# Mutating a minibinder against serine hydroxymethyltransferase

The starting design is a 91-residue minibinder that rests its first and fourth helices against a mostly helical face of the target, a Bacillota serine hydroxymethyltransferase (possibly one domain of it). Nothing here has been made or assayed; all structures and outcomes are computed.

Target sequence: MKLTKNQEELLNLIYQVVLEQTVSPKEREYFIDAKKRIELGKNFDSEMSELLKELMYIPNSPVVNQFTEEARKRMLVGPSTGGTTHGFSNYQTKK

Starting design: MSLKEKIEDLASSIRNVVLLFAEDMEEFEELYEKLKKAKSKKEVKKVLKEMMELEKEIVEDLPEERKRLSAAKMEQIEENFDEVMEELENQ

A model of the two together, with the target as the first chain:
């Protein structure tokens, strides 16, 4: 399975979260499940969205909060956010 | 941190590596029960060595990429193991 650089970096962060002793058993379970599914070829964005949703319903350790913040930042930066046209453009040279 | 707490932290950190990479936890959980029941420093040292061997066997079989992701944590675990073993010898 081929992941983007951003996706690979997030997967690496998942590894780090699982290895942190301060992470709760439930947090660790969710991260392990997400990691396994991604590595089996499941859709990365879908698995990340599910992981973040599950984490909303349990207390989050500081390491998990840092992960969540980074994951949301990377998922919000997509191609569609860069396609917004501003209020004027030079249509004389367009196309 | 007490020696007892250091032993528990070491075993917990090894457990997380096993949990991340192993198919099941049965072998590690047996070692953990032996650690709880250990009655001497000699028994504690033996079980901790077996835990380290199990963890190394699991990691040794991983693809190189996976080994690299865990390398810093494995180094930390080994340093903590050496510290615990030294303290057990001095006590």
């Amino acid at each position: 399975m081929k992941l983007t650089k951003n996706q690979e970096e997030l997967l690496n962060l998942i590894y780090q979260v699982v290895l942190e002793q301060t992470v709760s058993p439930k947090e660790r379970e969710y991260f392990i499940d997400a990691k396994k599914r991604i590595e089996l070829g499941k859709n990365f964005d879908s698995e990340m969205s599910e992981l973040l949703k599950e984490l909303m319903y349990i207390p989050n350790s500081p390491v998990v909060n840092q992960f969540t913040e980074e994951a949301r930042k990377r998922m919000l930066v997509g191609p569609s956010t860069g396609g917004t046209t501003h209020g004027f453009s030079n249509y004389q040279t367009k196309k | 941190m007490s020696l007892k707490e250091k032993i528990e932290d070491l075993a917990s950190s090894i457990r997380n590596v096993v949990l991340l990479f192993a198919e099941d936890m049965e072998e590690f959980e047996e070692l953990y029960e032996k650690l709880k029941k250990a009655k001497s420093k000699k028994e504690v040292k033996k079980v901790l060595k077996e835990m380290m061997e199990l963890e190394k066997e699991i990691v040794e079989d991983l693809p190189e990429e996976r080994k690299r992701l865990s390398a810093a944590k494995m180094e930390q675990i080994e340093e903590n193991f050496d510290e615990v073993m030294e303290e057990l010898e001095n006590q």

On binder helix 1, D9 and S13 meet target Q21, N16 hydrogen-bonds to target R28, and V17, L19, L20 and F21 cover a patch around target Y15, V18, L19 and I32. On helix 4, R66 forms a salt bridge with target E39, L69 lies against target N12 and Y15, and K73 leans on target L19. Each candidate is compared with the baseline, the best design so far.

## L35->A + K73->M

With L35->A + K73->M in place, predicted binding falls sharply. No reliable pose emerges. Binder K73 normally touches target L19, while L35 makes no lasting target contact and may support the fold, so either mutation could be responsible. The baseline stands.

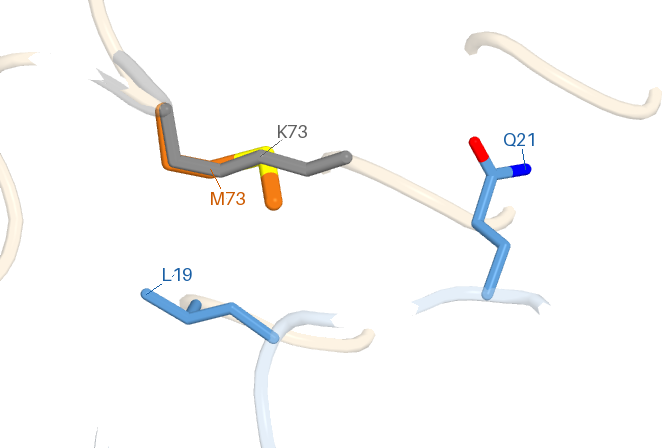
K73->M overlaid on the earlier pose near target L19 and Q21, with the old side chain gray, the new one orange and target residues blue. Here and below, any dashes link polar atoms that lie close in one sampled model; only those that persist from model to model count as bonds in the text.

## E53->K + L62->V

Candidate E53->K + L62->V, scored against the target, shows a predicted gain in affinity. Neither position, in helix 3 and the following loop, steadily touches the target before or after. Binder K73 gains a hydrogen bond to target Q21, so the effect may be indirect. Both mutations enter the baseline.

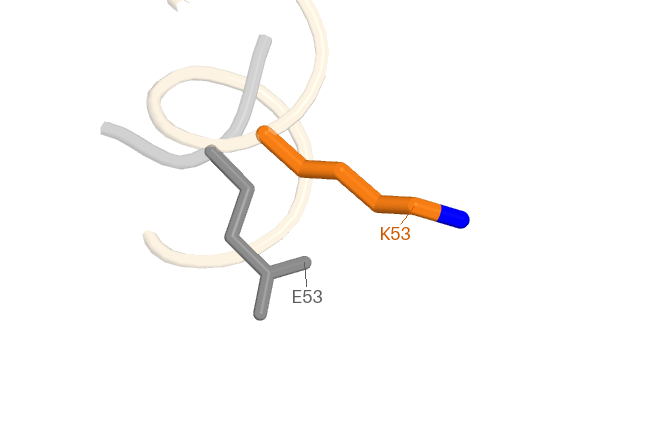
E53->K, with no target residue close enough to draw.

## S12->A + S13->A + L20->K

S12->A + S13->A + L20->K leaves the binder's modeled hold far looser than the baseline's, with no dependable pose. The serines only graze target Q21, whereas binder L20 nestles among target Y15, V18, L19 and K35. Burying a charge there is the likeliest cost, though it is not isolated. None is kept.

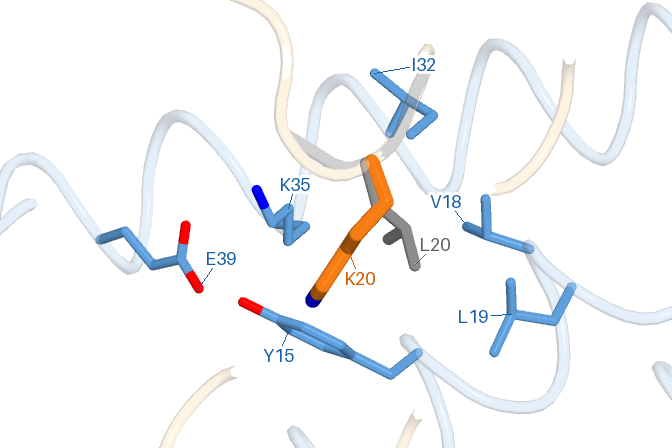
L20->K overlaid on the earlier pose, among target Y15, V18, L19 and K35.

## L20->V

When L20->V is modeled, the complex is strongly destabilized. Valine still meets target Y15, V18 and L19 and keeps the backbone hydrogen bond to target K35, but stops packing against that lysine. Binder F21 also loses target Y15, and binder K73 its bond to target Q21. The patch seems to need leucine's reach, and L20 stays.

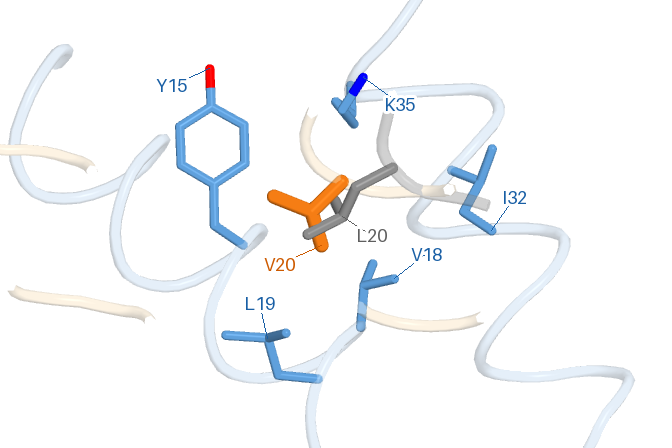
L20->V among target Y15, V18, L19, I32 and K35.

## E26->D + V62->Q + R66->Y

For predicted binding, E26->D + V62->Q + R66->Y is very harmful. The binder cannot be placed reliably. Of the original residues only R66 engages the target, bonding to its Y15 and E39, and neutral tyrosine cannot supply the salt bridge. That may explain the loss. The candidate is dropped.

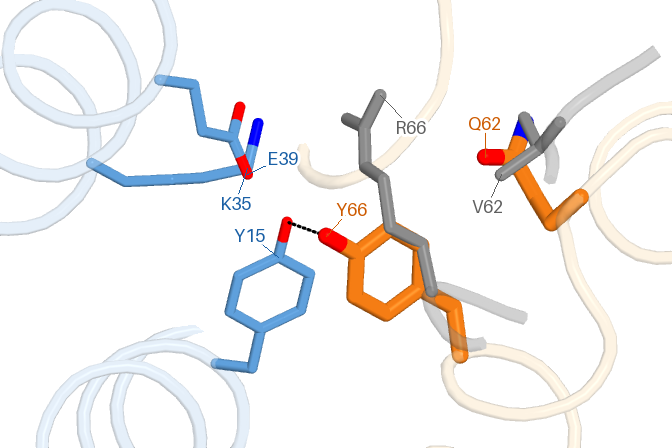
R66->Y + V62->Q with target Y15, K35 and E39.

## N16->M + L69->A

The computed binding call for N16->M + L69->A is a large loss, with the pose unresolved. Methionine lacks the amide that binder N16 offers target R28, and alanine has less surface than leucine for target N12 and Y15. Either could matter, and neither is retained.

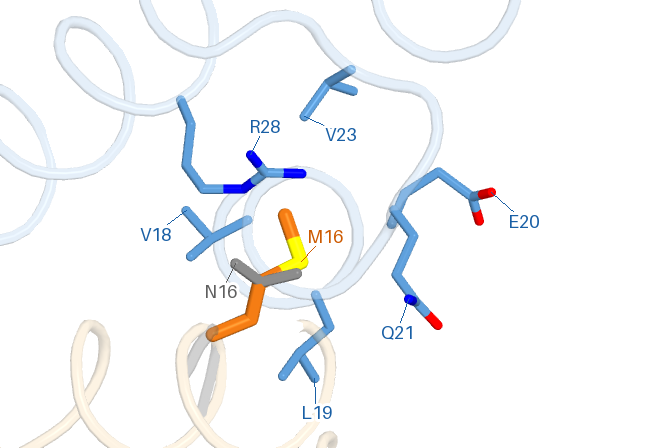
N16->M overlaid on the earlier pose near target L19, Q21 and R28.

## L69->A

With L69->A alone in place, predicted binding stays about level. Alanine keeps target N12 but gives up target Y15 and Q16, while binder R66 settles against target L11 and Y15, perhaps compensating. This points to N16->M as the main liability in the previous candidate. The baseline keeps L69.

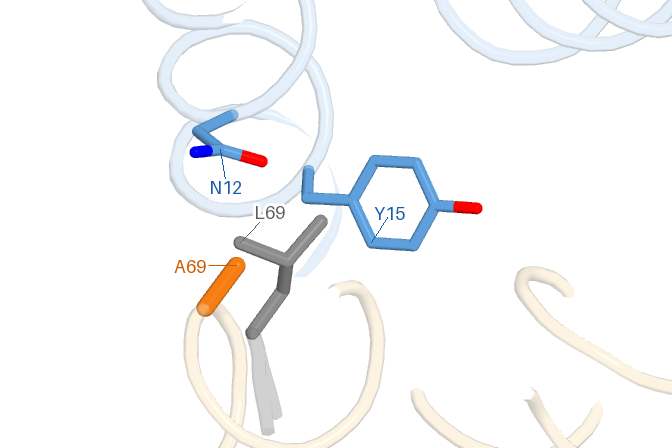
L69->A beside target N12 and Y15.

## R66->L + Q76->E

Candidate R66->L + Q76->E shows a large loss in computed affinity and no trustworthy pose. Binder Q76 has no steady target partner, so suspicion falls on position 66, where leucine can neither pair with target E39 nor hydrogen-bond to target Y15 through its side chain. Both are discarded.

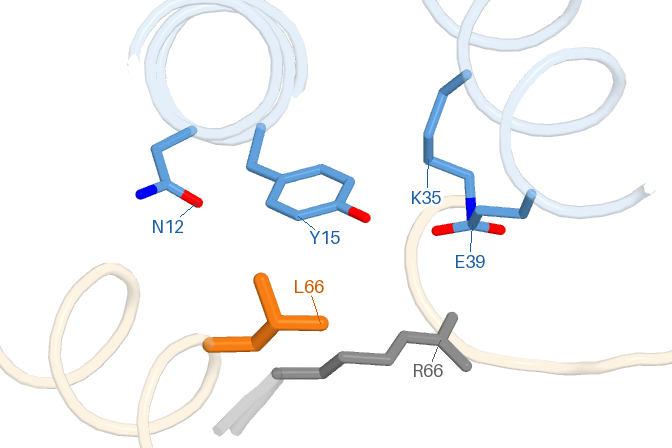
R66->L with target N12, Y15, K35 and E39.

## N16->V + V17->A + R66->K

N16->V + V17->A + R66->K leaves the predicted hold much looser and the placement uncertain. Valine removes a polar partner for target R28, alanine trims a faint contact with target L19, and lysine keeps arginine's charge without its broad hydrogen-bonding head. Their effects cannot be separated, and the baseline holds.

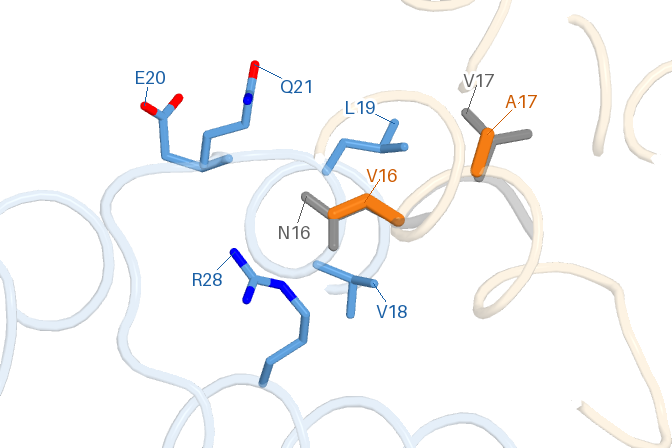
N16->V + V17->A overlaid on the earlier pose near target V18, L19 and R28.

## L69->Y

When L69->Y is modeled, the complex is greatly stabilized. Tyrosine preserves leucine's contacts with target N12, Y15 and Q16, extends to target L11 and hydrogen-bonds to the backbone of target E8. Binder R66 also comes to rest against target E39. A broad ring with a polar tip appears to suit this partly polar helix face. Y69 joins the baseline.

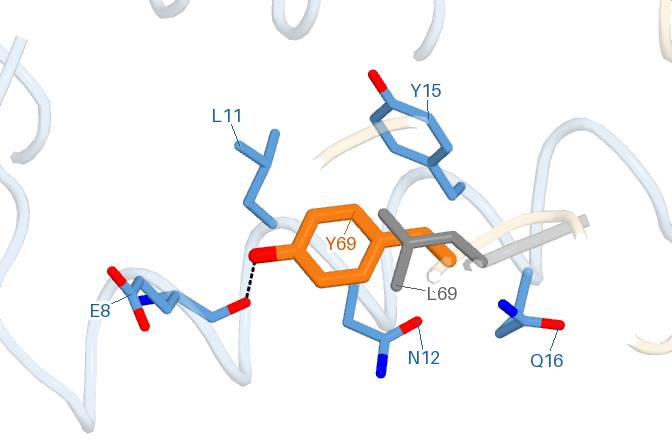
L69->Y along target E8, L11, N12, Y15 and Q16.

## D9->S + L19->G + L20->V

For expected binding, D9->S + L19->G + L20->V is severely harmful, and no convincing pose forms. Binder D9 normally bonds to target Q21. Glycine removes the side chain covering target I32 and may weaken helix 1, while L20->V is already costly alone. The set is rejected.

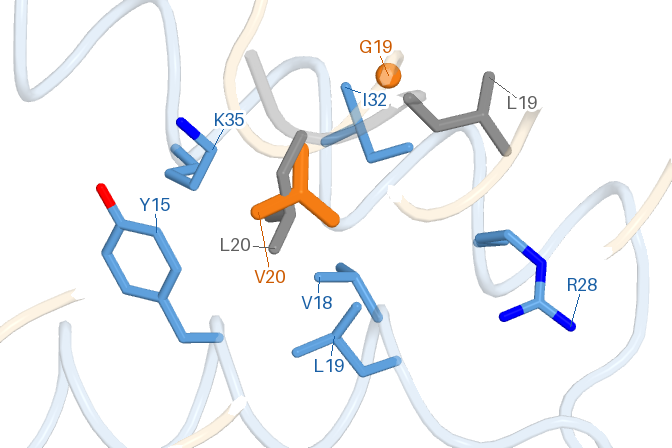
L19->G + L20->V facing target Y15, V18, L19 and I32.

## K4->R + D9->S + S13->D

The predicted binding call for K4->R + D9->S + S13->D is a gain. Binder position 4 remains without a steady partner, and S9 preserves the hydrogen bonds to target Q21. Where S13 only brushed that glutamine, D13 lies against it and hydrogen-bonds to it. A carboxylate meeting the amide plausibly helps, though it is not tested alone. All three carry forward.

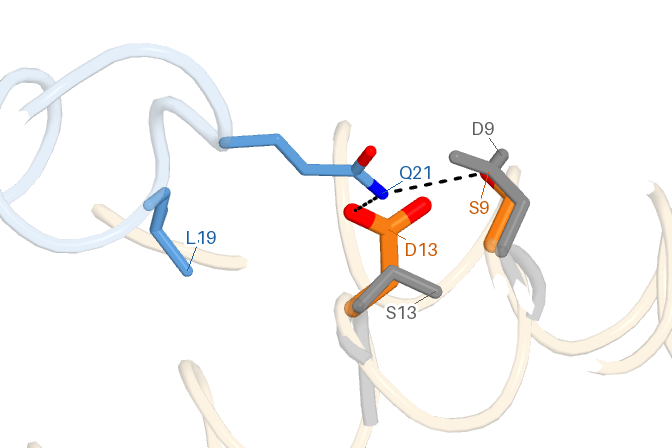
D9->S + S13->D beside target L19 and Q21.

## D24->S + E55->M

With D24->S + E55->M in place, computed binding is essentially level. These binder positions, in a loop and helix 3, make no persistent target contact in either form, which fits the result. Neither is adopted.

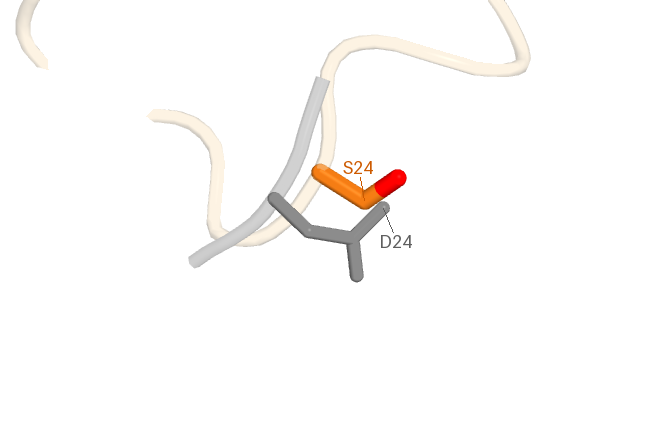
D24->S, with no target residue near enough to show.

## N16->T + L19->M

Candidate N16->T + L19->M shows a steep loss in predicted affinity. Threonine touches target V18 and L19 but loses asparagine's hydrogen bond to target R28. Methionine keeps target I32 and adds contacts with target R28 and K36, yet binder Y69 loses its bond to the target E8 backbone. The lost bonds may outweigh the additions. The baseline is unchanged.

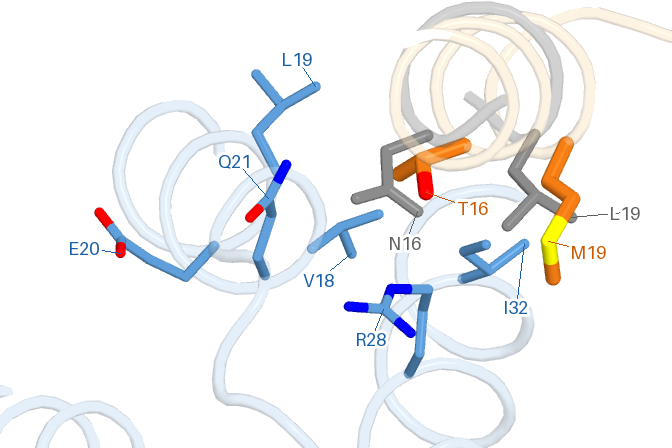
N16->T + L19->M with target V18, L19, R28 and I32.

## S12->D + L19->R

S12->D + L19->R leaves the modeled hold looser. Binder position 12 only skims target Q21 either way. At binder position 19, arginine abandons target I32 for target R28, exchanging a hydrophobic contact for a like-charged neighbor, probably a poor trade. Neither is kept.

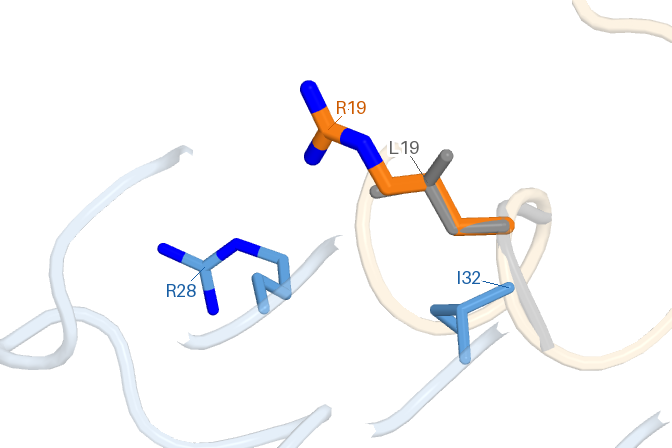
L19->R near target R28 and I32.

## N16->D + F21->K

When N16->D + F21->K is modeled, the complex is heavily destabilized and has no settled pose. Aspartate might seem suited to target R28, but it lacks asparagine's hydrogen-bond donor, and lysine removes the ring resting on target Y15. Either change may be at fault, and both are dropped.

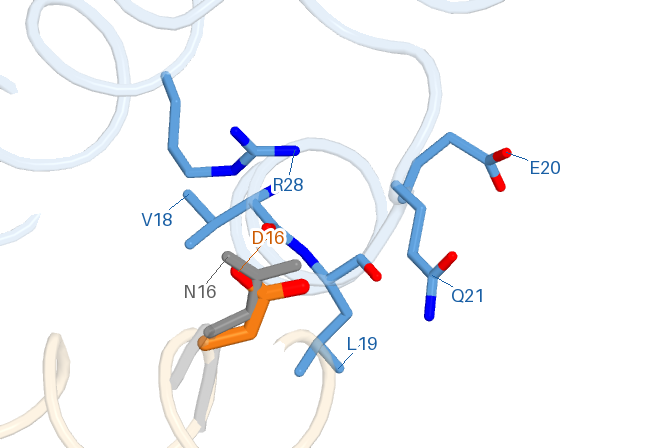
N16->D overlaid on the earlier pose near target L19, E20 and R28.

## S9->N + Y69->M + K73->W

For predicted binding, S9->N + Y69->M + K73->W is very damaging, leaving no credible pose. Methionine has no hydroxyl for target E8, tryptophan may crowd target L19, and asparagine may disturb the bonds to target Q21. No single cause is established, and the baseline stands.

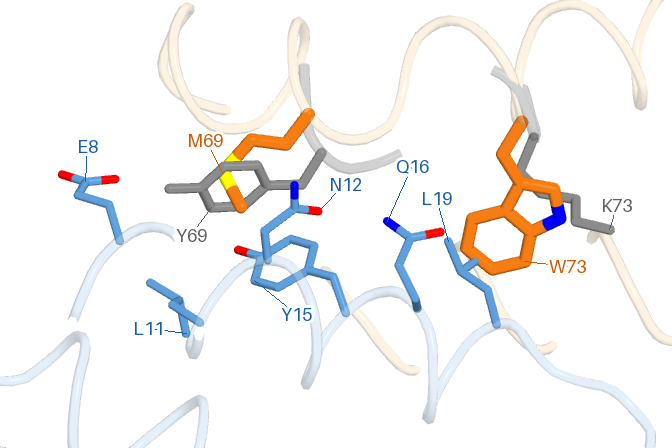
Y69->M + K73->W overlaid on the earlier pose along target E8, N12, Y15 and L19.

## S9->D + D13->S + Y69->L

The computed binding call for S9->D + D13->S + Y69->L is a large loss. With these starting residues restored, binder D9 still bonds to target Q21, but S13 hardly reaches it, and L69 loses target E8 and L11. Both ends of the interface appear to suffer. The reversions are rejected.

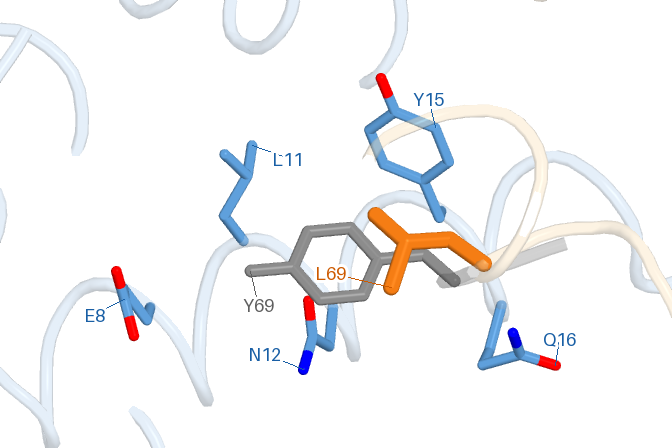
Y69->L beside target E8, L11, N12, Y15 and Q16.

## Y69->L

With only Y69->L in place, predicted binding falls. Leucine retains target N12, Y15 and Q16 but again misses target E8 and L11. The drop is smaller than for the triple reversion, suggesting that binder S9 and D13, taken together, also contribute. Y69 stays.

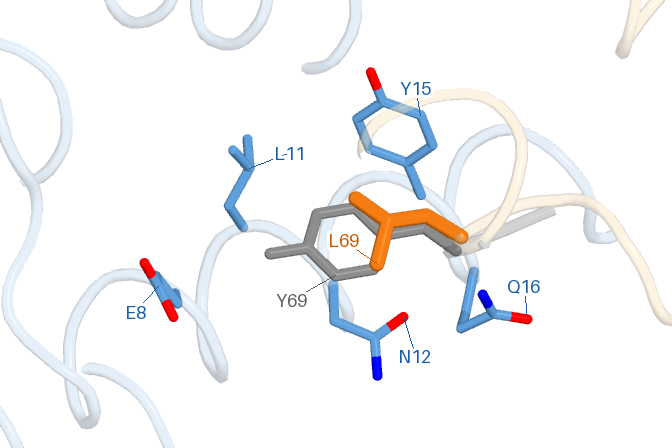
Y69->L against target E8, L11, N12, Y15 and Q16.

## The final design and what the target favors

The best design carries K4->R + D9->S + S13->D + E53->K + L62->V + L69->Y. It is predicted to bind far better than the start, with a confidently modeled interface.

Final sequence: MSLREKIESLASDIRNVVLLFAEDMEEFEELYEKLKKAKSKKEVKKVLKEMMKLEKEIVEDVPEERKRYSAAKMEQIEENFDEVMEELENQ

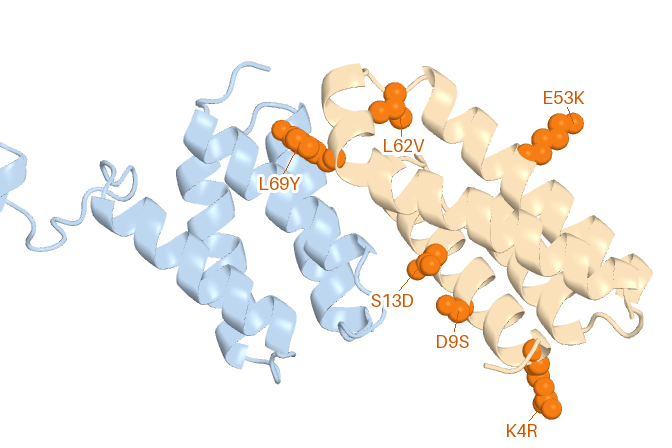
The final complex, with the target pale blue, the binder pale orange and side chains that differ from the start as orange spheres.

On binder helix 1, the predictions favor a hydrophobic cluster: leucine at 20 against target Y15, V18 and L19, flanked by L19 on target I32 and F21 on target Y15. Beside it they favor polar partners, with N16 bonding to target R28 and S9 and D13 to target Q21. On helix 4 they favor tyrosine at 69, spanning target E8 to Q16, and arginine at 66, which in the final model forms salt bridges with target E8 and E39.

The evidence is clearest at binder positions 20 and 69, where single mutations isolate the effect; the other preferences are inferred from combinations. The predictions argue against shortening L20, putting charges into the hydrophobic cluster, replacing N16 or R66, and giving up the ring and hydroxyl of Y69.